# Mutating a nanobody against a Lactonifactor longoviformis protein

The target is a cysteine-rich domain-containing protein from Lactonifactor longoviformis.

Target sequence: MKILFASGCALRNYKPELVNRMTSFLTEAGIIDGTYEICCKSGQTIDEETILIDCCPGCSYKFEIYPNVKVVSLWKVLLNSDFPFPNYNGRMMTIHDTCHARKRNSTEMQDTARELCGRMNITLIEPLKTRDETPCCGGCAKDYETRKKMAIHRAGQLPVKDVVLYCTGCTRSFSITETVPHHLLDLLFEEETDGLTVIR

Starting nanobody, numbered sequentially rather than by an antibody scheme: EVQLVESGGGLVQPGGSLRLSCAASGRTALIYKIGWFRQAPGQEREFVALILRPTGKTDYSDSAKGRFTISRDNAKNTVYLQMNSLKPEDTGVYFCAAGLNEDDEYDYWGQGTQVTVSS

Structure prediction before any mutation:
């Protein structure tokens, strides 16, 4: 049974240095045997019995269909580890739950994102519509005008400007609004989220 | 590469109490949930309780509700099952099991500990 970190191509293109730093942590902690760098869109099968630790909600459900693959969330793995979480000193932020978590019927992603924020001493102010009631941010919309309309609508519902995200599509959508997006990977490494370089 | 070892089983009179322990070792960072199951002779293994490792959220079977409490000590990689008001029908081998995500599967199992409730 191999245990591999699969960051997904979106995050690798966004900030390869953070993916490398995460890989180094997981390796030194004895959690992974290596990395899986083949894009989830390739259609390439995995023939060995494998555990994939991933952090891309869109990739997770594509890997779950392979009979010899078990998908495990990076967010849960970090909570169960000695990861050196930064301290945001009670800084107030809100959260937006990705529709990809609902596709997986995954309360795990929603819960562990919040636990990570707590571990980093972030004070979360929940929006009125949250978790499975979250409106779409437009991240999967095919045209710019639809994405913009949906993103602005959702942004207007948020109680504060700083919004925690765990989906690159959502990060891109909120970057064209008055909000300040914070991807979880950036938060974990005390990096600013650069909405202009977040790509599909 | 996760190992689970149960302890704390034994013989107890009806109405008594026992506390079971499930110690996890190996690549424990992968564990999402720990469940307790039991099996009486000639019967199928049945769910008793679970706890989610990252959040501490719990769930119980109908027979366990109000009598059993599952808890965790993440620093020790250990999960406990406090069993109170024990009845003869609680007799069986109690197994702990670890699941790696929120699906219905448990990927690693302990060897079991015997609980006998007898007057």
């Amino acid at each position: 049974m191999k245990i591999l970190f699969a960051s997904g191509c979106a995050l690798r293109n966004y900030k390869p240095e953070l993916v490398n730093r995460m890989t180094s942590f997981l390796t030194e902690a004895g959690i992974i045997d290596g990395t899986y760098e083949i894009c989830c869109k390739s259609g390439q099968t995995i023939d060995e019995e494998t555990i994939l630790i991933d952090c891309c909600p869109g990739c997770s459900y594509k890997f779950e269909i392979y009979p010899n693959v078990k998908v495990v969330s990076l967010w849960k793995v970090l909570l169960n580890s000695d990861f050196p979480f930064p301290n945001y000193n009670g800084r107030m932020m809100t959260i937006h739950d990705t529709c990809h978590a609902r596709k997986r019927n995954s309360t795990e992603m929603q819960d562990t994102a919040r636990e990570l924020c707590g571990r980093m001493n972030i004070t979360l102010i929940e929006p009125l519509k949250t978790r499975d009631e979250t409106p779409c941010c437009g991240g999967c919309a095919k045209d710019y005008e639809t994405r913009k309309k949906m993103a602005i609508h959702r942004a207007g519902q948020l109680p504060v400007k700083d919004v925690v995200l765990y989906c690159t599509g959502c990060t891109r959508s909120f970057s064209i609004t008055e909000t300040v997006p914070h991807h979880l990977l950036d938060l974990l490494f005390e990096e600013e989220t650069d909405g202009l370089t977040v790509i599909r | 590469e996760v190992q689970l070892v149960e302890s704390g089983g034994g013989l107890v009179q009806p109405g008594g109490s026992l506390r079971l322990s499930c110690a996890a070792s190996g690549r424990t960072a992968l564990i999402y949930k720990i469940g307790w199951f039991r099996q009486a002779p000639g019967q199928e293994r049945e769910f008793v309780a679970l706890i989610l490792r990252p959040t501490g959220k719990t769930d119980y079977s109908d027979s366990a509700k109000g009598r059993f409490t599952i808890s965790r000590d993440n620093a020790k990689n250990t999960v406990y099952l406090q069993m109170n008001s024990l009845k003869p029908e609680d007799t069986g081998v109690y197994f702990c099991a670890a699941g790696l995500n929120e699906d219905d599967e448990y990927d690693y199992w302990g060897q079991g500990t015997q609980v006998t409730v007898s007057s």

Every structure and change in binding described here is computed, not measured.

Design 1. When Thr28Leu + Leu30Ile is introduced into the starting nanobody, predicted binding improves. In CDR1, Leu30 lies against target Ile3 and Ile53 and hydrogen-bonds through its backbone to target Lys76; Ile30 instead rests on target Ile3 and Val72. Residue 28 only grazes target Asn80 either way. Isoleucine may fit these hydrophobic strands better, though neither mutation is isolated. This design becomes the reference, the best so far, on which further mutations are made.

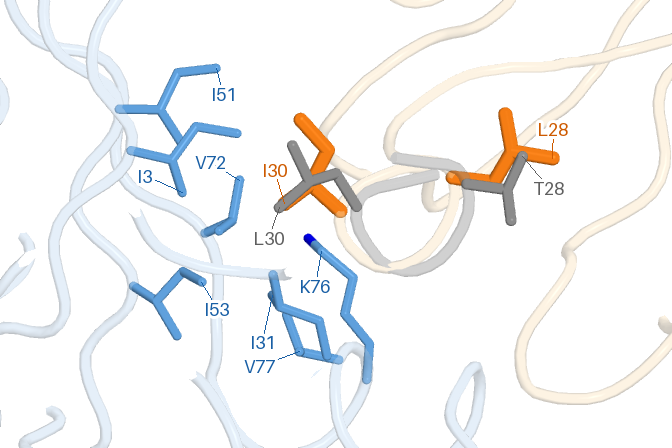
Leu30Ile and Thr28Leu, old side chains gray and new ones orange, with target Ile3, Ile53, Val72 and Lys76 in blue. Only one of the repeated predictions is pictured each time, with dashes for its possible hydrogen bonds; the text follows the consensus of the predictions, so the two can differ.

Design 2. The prediction for Ala29His + Lys57His is that binding stays about level. His29 keeps alanine's contacts and adds packing against target Asn80 and Ser81, while His57 gives up lysine's salt bridge to target Asp111. The effects may cancel, or both may be small. The reference stays.

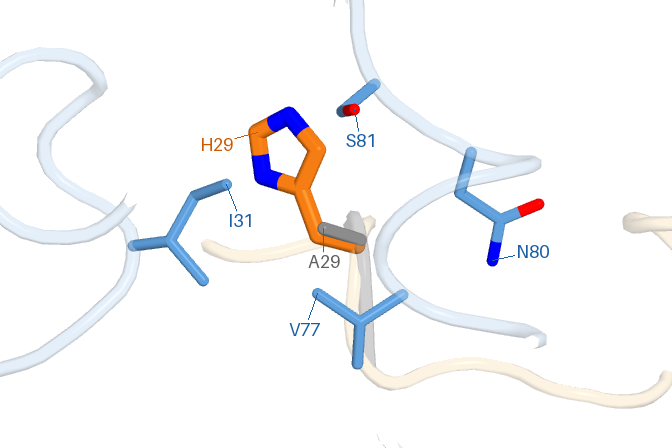
Ala29His with target Ile31, Asn80 and Ser81.

Design 3. Per the model, binding after Lys57His + Leu100Met moves sharply downward from the reference. The bridge to target Asp111 goes again, but design 2 tolerates that, so suspicion falls on Met100 in CDR3. It touches target Ile51, Lys70 and Val72 just as leucine does, so its contacts do not explain the drop. Neither mutation is kept.

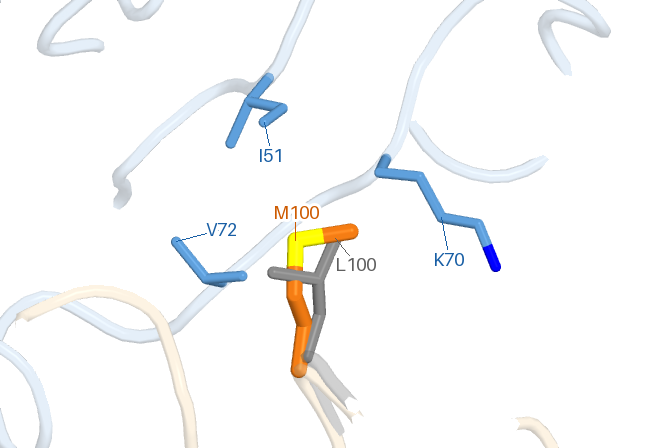
Leu100Met with target Ile51, Lys70 and Val72.

Design 4. In silico, Leu100Arg + Asn101Asp should greatly lower affinity, and it is dropped. No reliable bound arrangement emerges. In the reference, Leu100 occupies a largely hydrophobic patch beside target Lys70, and Asn101 hydrogen-bonds to target Lys76 and the Val71 backbone. Charged replacements may suit these sites poorly.

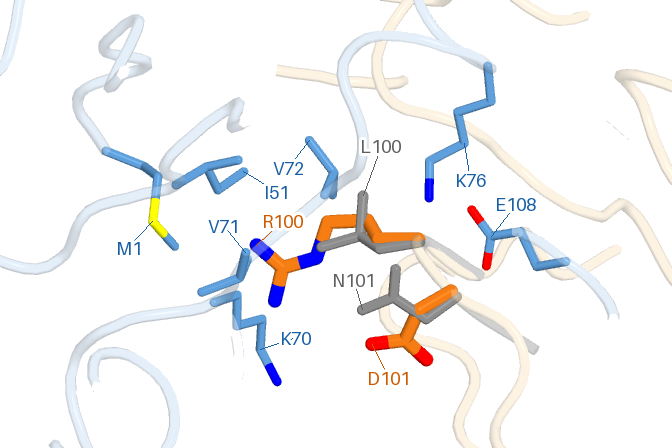
Asn101Asp and Leu100Arg laid onto the reference pose, with target Ile51, Lys70, Val71, Val72 and Lys76.

Design 5. When Tyr32Phe + Thr55Asn enters the reference, predicted binding declines steeply. Phe32 preserves tyrosine's packing against target Lys76 and Glu108, and residue 55 remains peripheral. In CDR2, however, Arg53 leaves target Asn80, and Pro54 leaves target Lys76 and Thr112. Either mutation might unsettle that loop, and both are discarded.

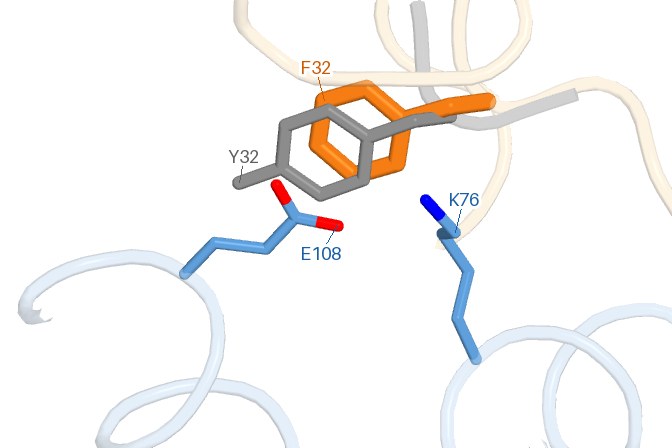
Tyr32Phe with target Lys76 and Glu108.

Design 6. The computed call for Glu105Gln + Asp107Arg is that binding is up. Residue 105 has no lasting target contact before or after, and Arg107 trades aspartate's salt bridge with target Lys70 for a glancing touch on target Met1. Elsewhere, binder Pro54, Thr55 and Asn101 gain contacts with target Arg119, Glu115 and Asn105 respectively, while Leu100 leaves target Ile51 and Val72. The benefit may therefore be indirect. This design becomes the reference.

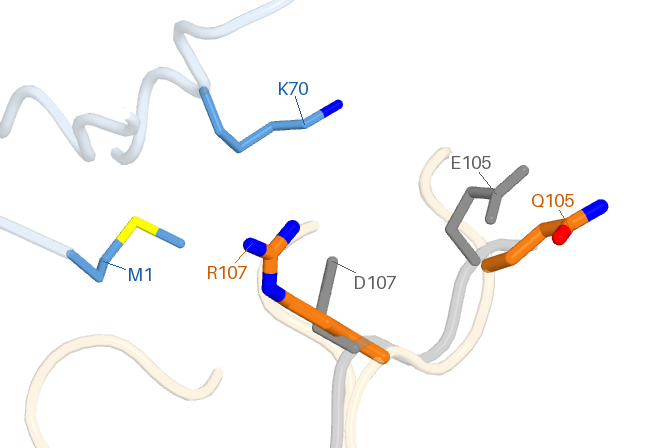
Asp107Arg and Glu105Gln with target Met1 and Lys70.

Design 7. Modelled binding after Glu102Ser + Asp103Lys falls far below the new reference. Glu102 spreads hydrogen bonds along target Asn105 to Glu108, many involving backbone; the shorter serine holds only target Glu108. Lys103 loses aspartate's hydrogen bonds with target Asn105 and brings positive charge near target Arg104. Losing this network is the likely cost, and the pair is rejected.

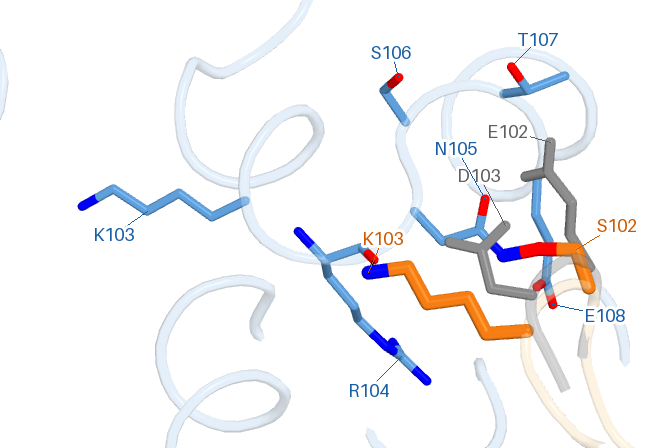
Glu102Ser and Asp103Lys with target Arg104, Asn105, Ser106, Thr107 and Glu108.

Design 8. In silico, Ile30Leu + Pro54Ile should lower affinity substantially. Leu30 recovers its starting contacts. Pro54 nestles against target Lys76, Leu79 and Thr112, with a backbone hydrogen bond to target Arg119, whereas Ile54 reaches only target Leu79 and Glu115. The compact proline ring may better fit these helices, although the reversion could also contribute. The reference stands.

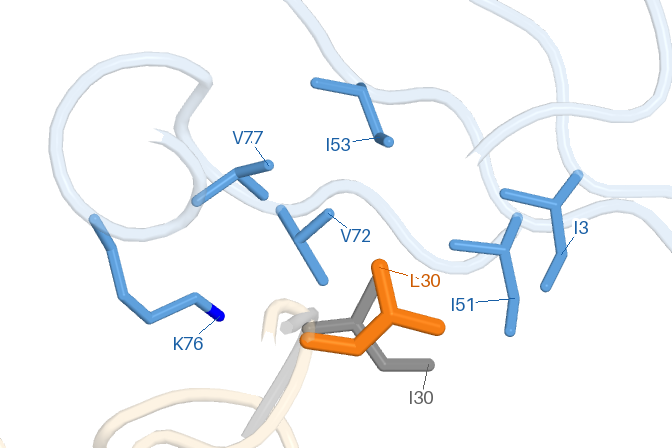
Ile30Leu with target Ile3, Ile53, Val72 and Lys76.

Design 9. When Ala29Thr + Leu100Phe is introduced, predicted binding declines sharply, and the nanobody cannot be placed with confidence. In the reference, Ala29 sits against target Ile31 and Leu100 against target Lys70. Larger side chains might crowd either site, but that remains a guess. Neither is retained.

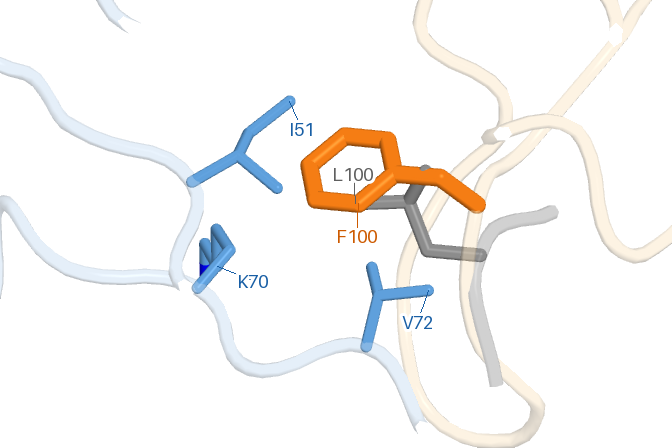
Leu100Phe with target Ile51, Lys70 and Val72.

Design 10. The call for Ile30Val + Pro54Ser is that predicted binding is far down. Val30 still finds hydrophobic partners in target Ile3 and Ile51, but Ser54 keeps only target Leu79 from proline's contacts. That points tentatively to position 54, where serine also frees a backbone that proline constrains. The reference is unchanged.

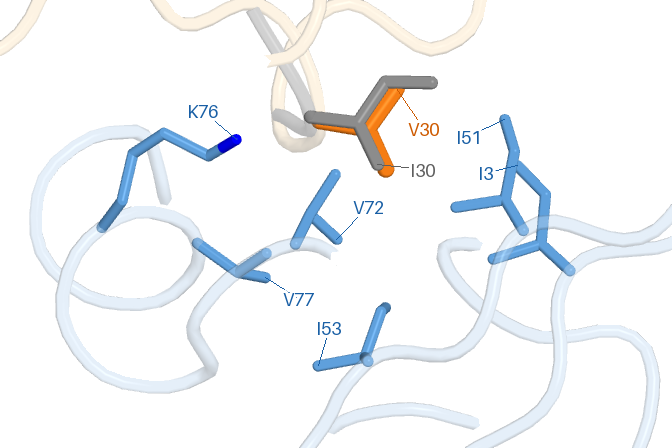
Ile30Val with target Ile3, Ile51 and Val72.

Design 11. Per the model, binding after Pro54Leu + Asn101Glu moves steeply downward, so the pair is set aside. Leu54 behaves like Ile54. Glu101 exchanges asparagine's hydrogen bonds for a salt bridge to target Lys70, but also approaches the like charge of target Glu64. Binder Ile30 loses its packing too. A new salt bridge need not repay the contacts lost around it.

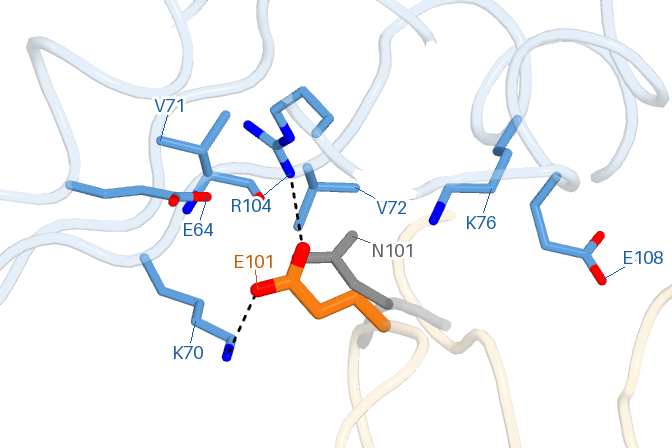
Asn101Glu with target Glu64, Lys70, Val71 and Lys76.

Design 12. Pro54Tyr + Tyr108Arg is expected to lower affinity greatly, and is not kept. There is no trustworthy complex to inspect. Binder Tyr108 only brushes target Ile51 in the reference, so a bulky ring in proline's place on the target helices seems the likelier cause.

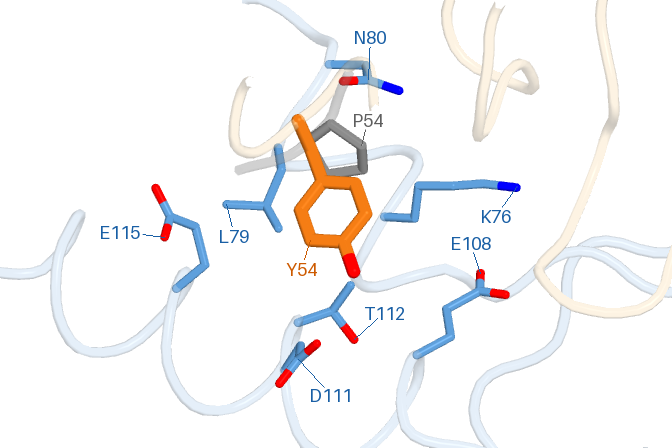
Pro54Tyr with target Lys76, Leu79, Thr112 and Glu115.

Design 13. When Ile30Pro + Tyr108Trp is added to the reference, computed binding declines heavily. Pro30 holds target Val72 but loses target Ile3, and Trp108 makes no stable contact. The nanobody shifts, and Pro54 loses its bond to target Arg119. Proline may distort CDR1, though its role is not isolated. Both mutations are dropped.

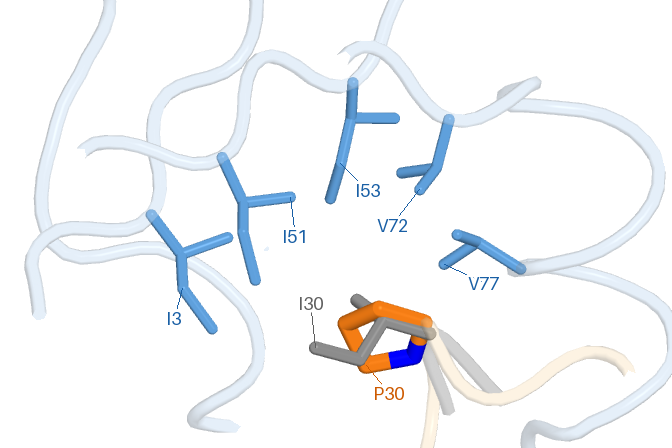
Ile30Pro with target Ile3, Ile53 and Val72.

Design 14. For Leu28Ile + Asp103Ser, the prediction is that binding is down. Residue 28 stays marginal. Ser103 hydrogen-bonds to target Arg104 and Asn105 but lacks aspartate's packing on the latter. Binder Tyr32 and Pro54 also lose contacts with target Lys76 and Arg119 respectively, which may outweigh the packing Leu100 regains. The reference remains.

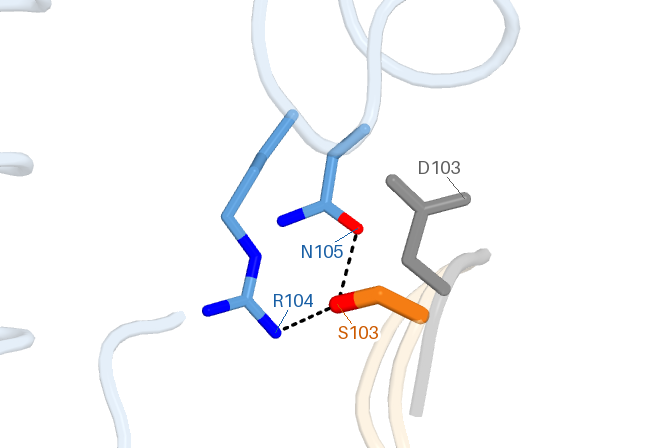
Asp103Ser with target Arg104 and Asn105.

Design 15. Modelled binding after Arg27Tyr + Tyr32Trp moves far below the reference. Tyr27 still lies on target Ile3, but forfeits arginine's salt bridge to target Asp33 and hydrogen bond to the target Ile31 backbone. The larger Trp32 reaches target Thr112, which binder Pro54 now leaves. Lost charge pairing and crowding are both plausible, and neither mutation is kept.

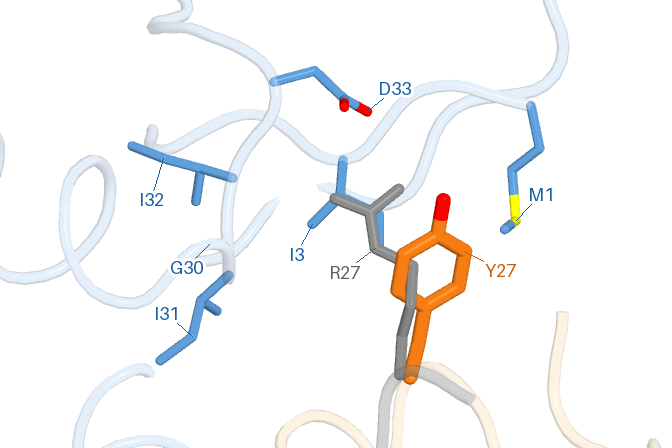
Arg27Tyr with target Ile3, Ile31 and Asp33.

Design 16. In silico, Tyr32Arg + Arg107Pro should lower affinity by a wide margin. Arg32 swaps tyrosine's packing on target Glu108 for a salt bridge to target Glu115, and Pro107 settles against target Lys70. Meanwhile, Ile30 leaves target Val72 and Pro54 leaves target Lys76 and Thr112, which may cost more than the new contacts return. The pair is discarded.

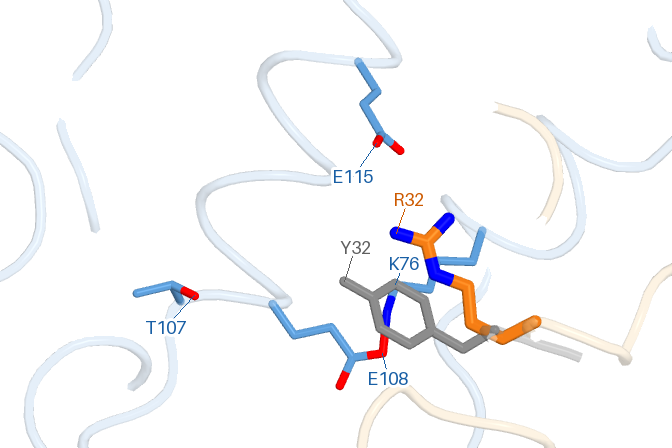
Tyr32Arg with target Lys76, Glu108 and Glu115.

The best overall is design 6, carrying Thr28Leu + Leu30Ile + Glu105Gln + Asp107Arg, and it is predicted to bind far better than the start.

Final sequence: EVQLVESGGGLVQPGGSLRLSCAASGRLAIIYKIGWFRQAPGQEREFVALILRPTGKTDYSDSAKGRFTISRDNAKNTVYLQMNSLKPEDTGVYFCAAGLNEDDQYRYWGQGTQVTVSS

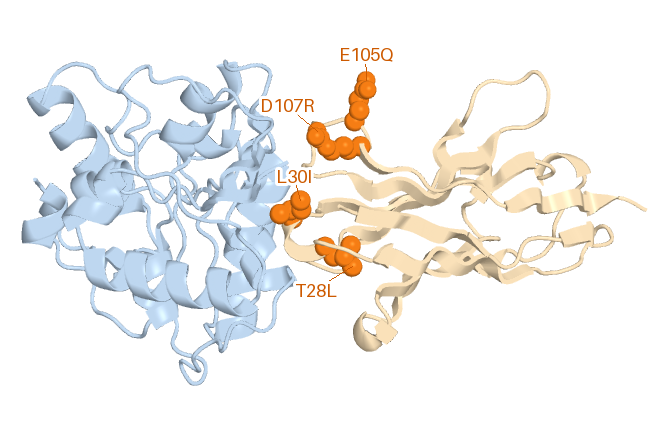
The final complex, target pale blue and binder pale orange, with side chains that differ from the start as orange spheres.

What does this target want from a binder? Because the mutations come in pairs, single-position preferences are inferences. In CDR1, the predictions favor Arg27 opposite target Asp33, hydrophobic Ile30 on target Ile3 and Val72, and the Tyr32 ring against target Lys76 and Glu108. In CDR2, they favor compact, rigid Pro54 against the target helices.

In CDR3, they favor aliphatic Leu100, neutral, hydrogen-bonding Asn101, and acidic Glu102 and Asp103 along target Asn105 to Glu108. Binder Asp104, never mutated, forms salt bridges with target Lys70 and Arg104. Gln105 and Arg107 together are preferred to the original acids, despite little direct contact.

The predictions argue against replacing binder Tyr32, Pro54 or Leu100, even with other hydrophobic residues, against an acid at binder position 101, and against trading established packing and backbone hydrogen bonds for a new salt bridge.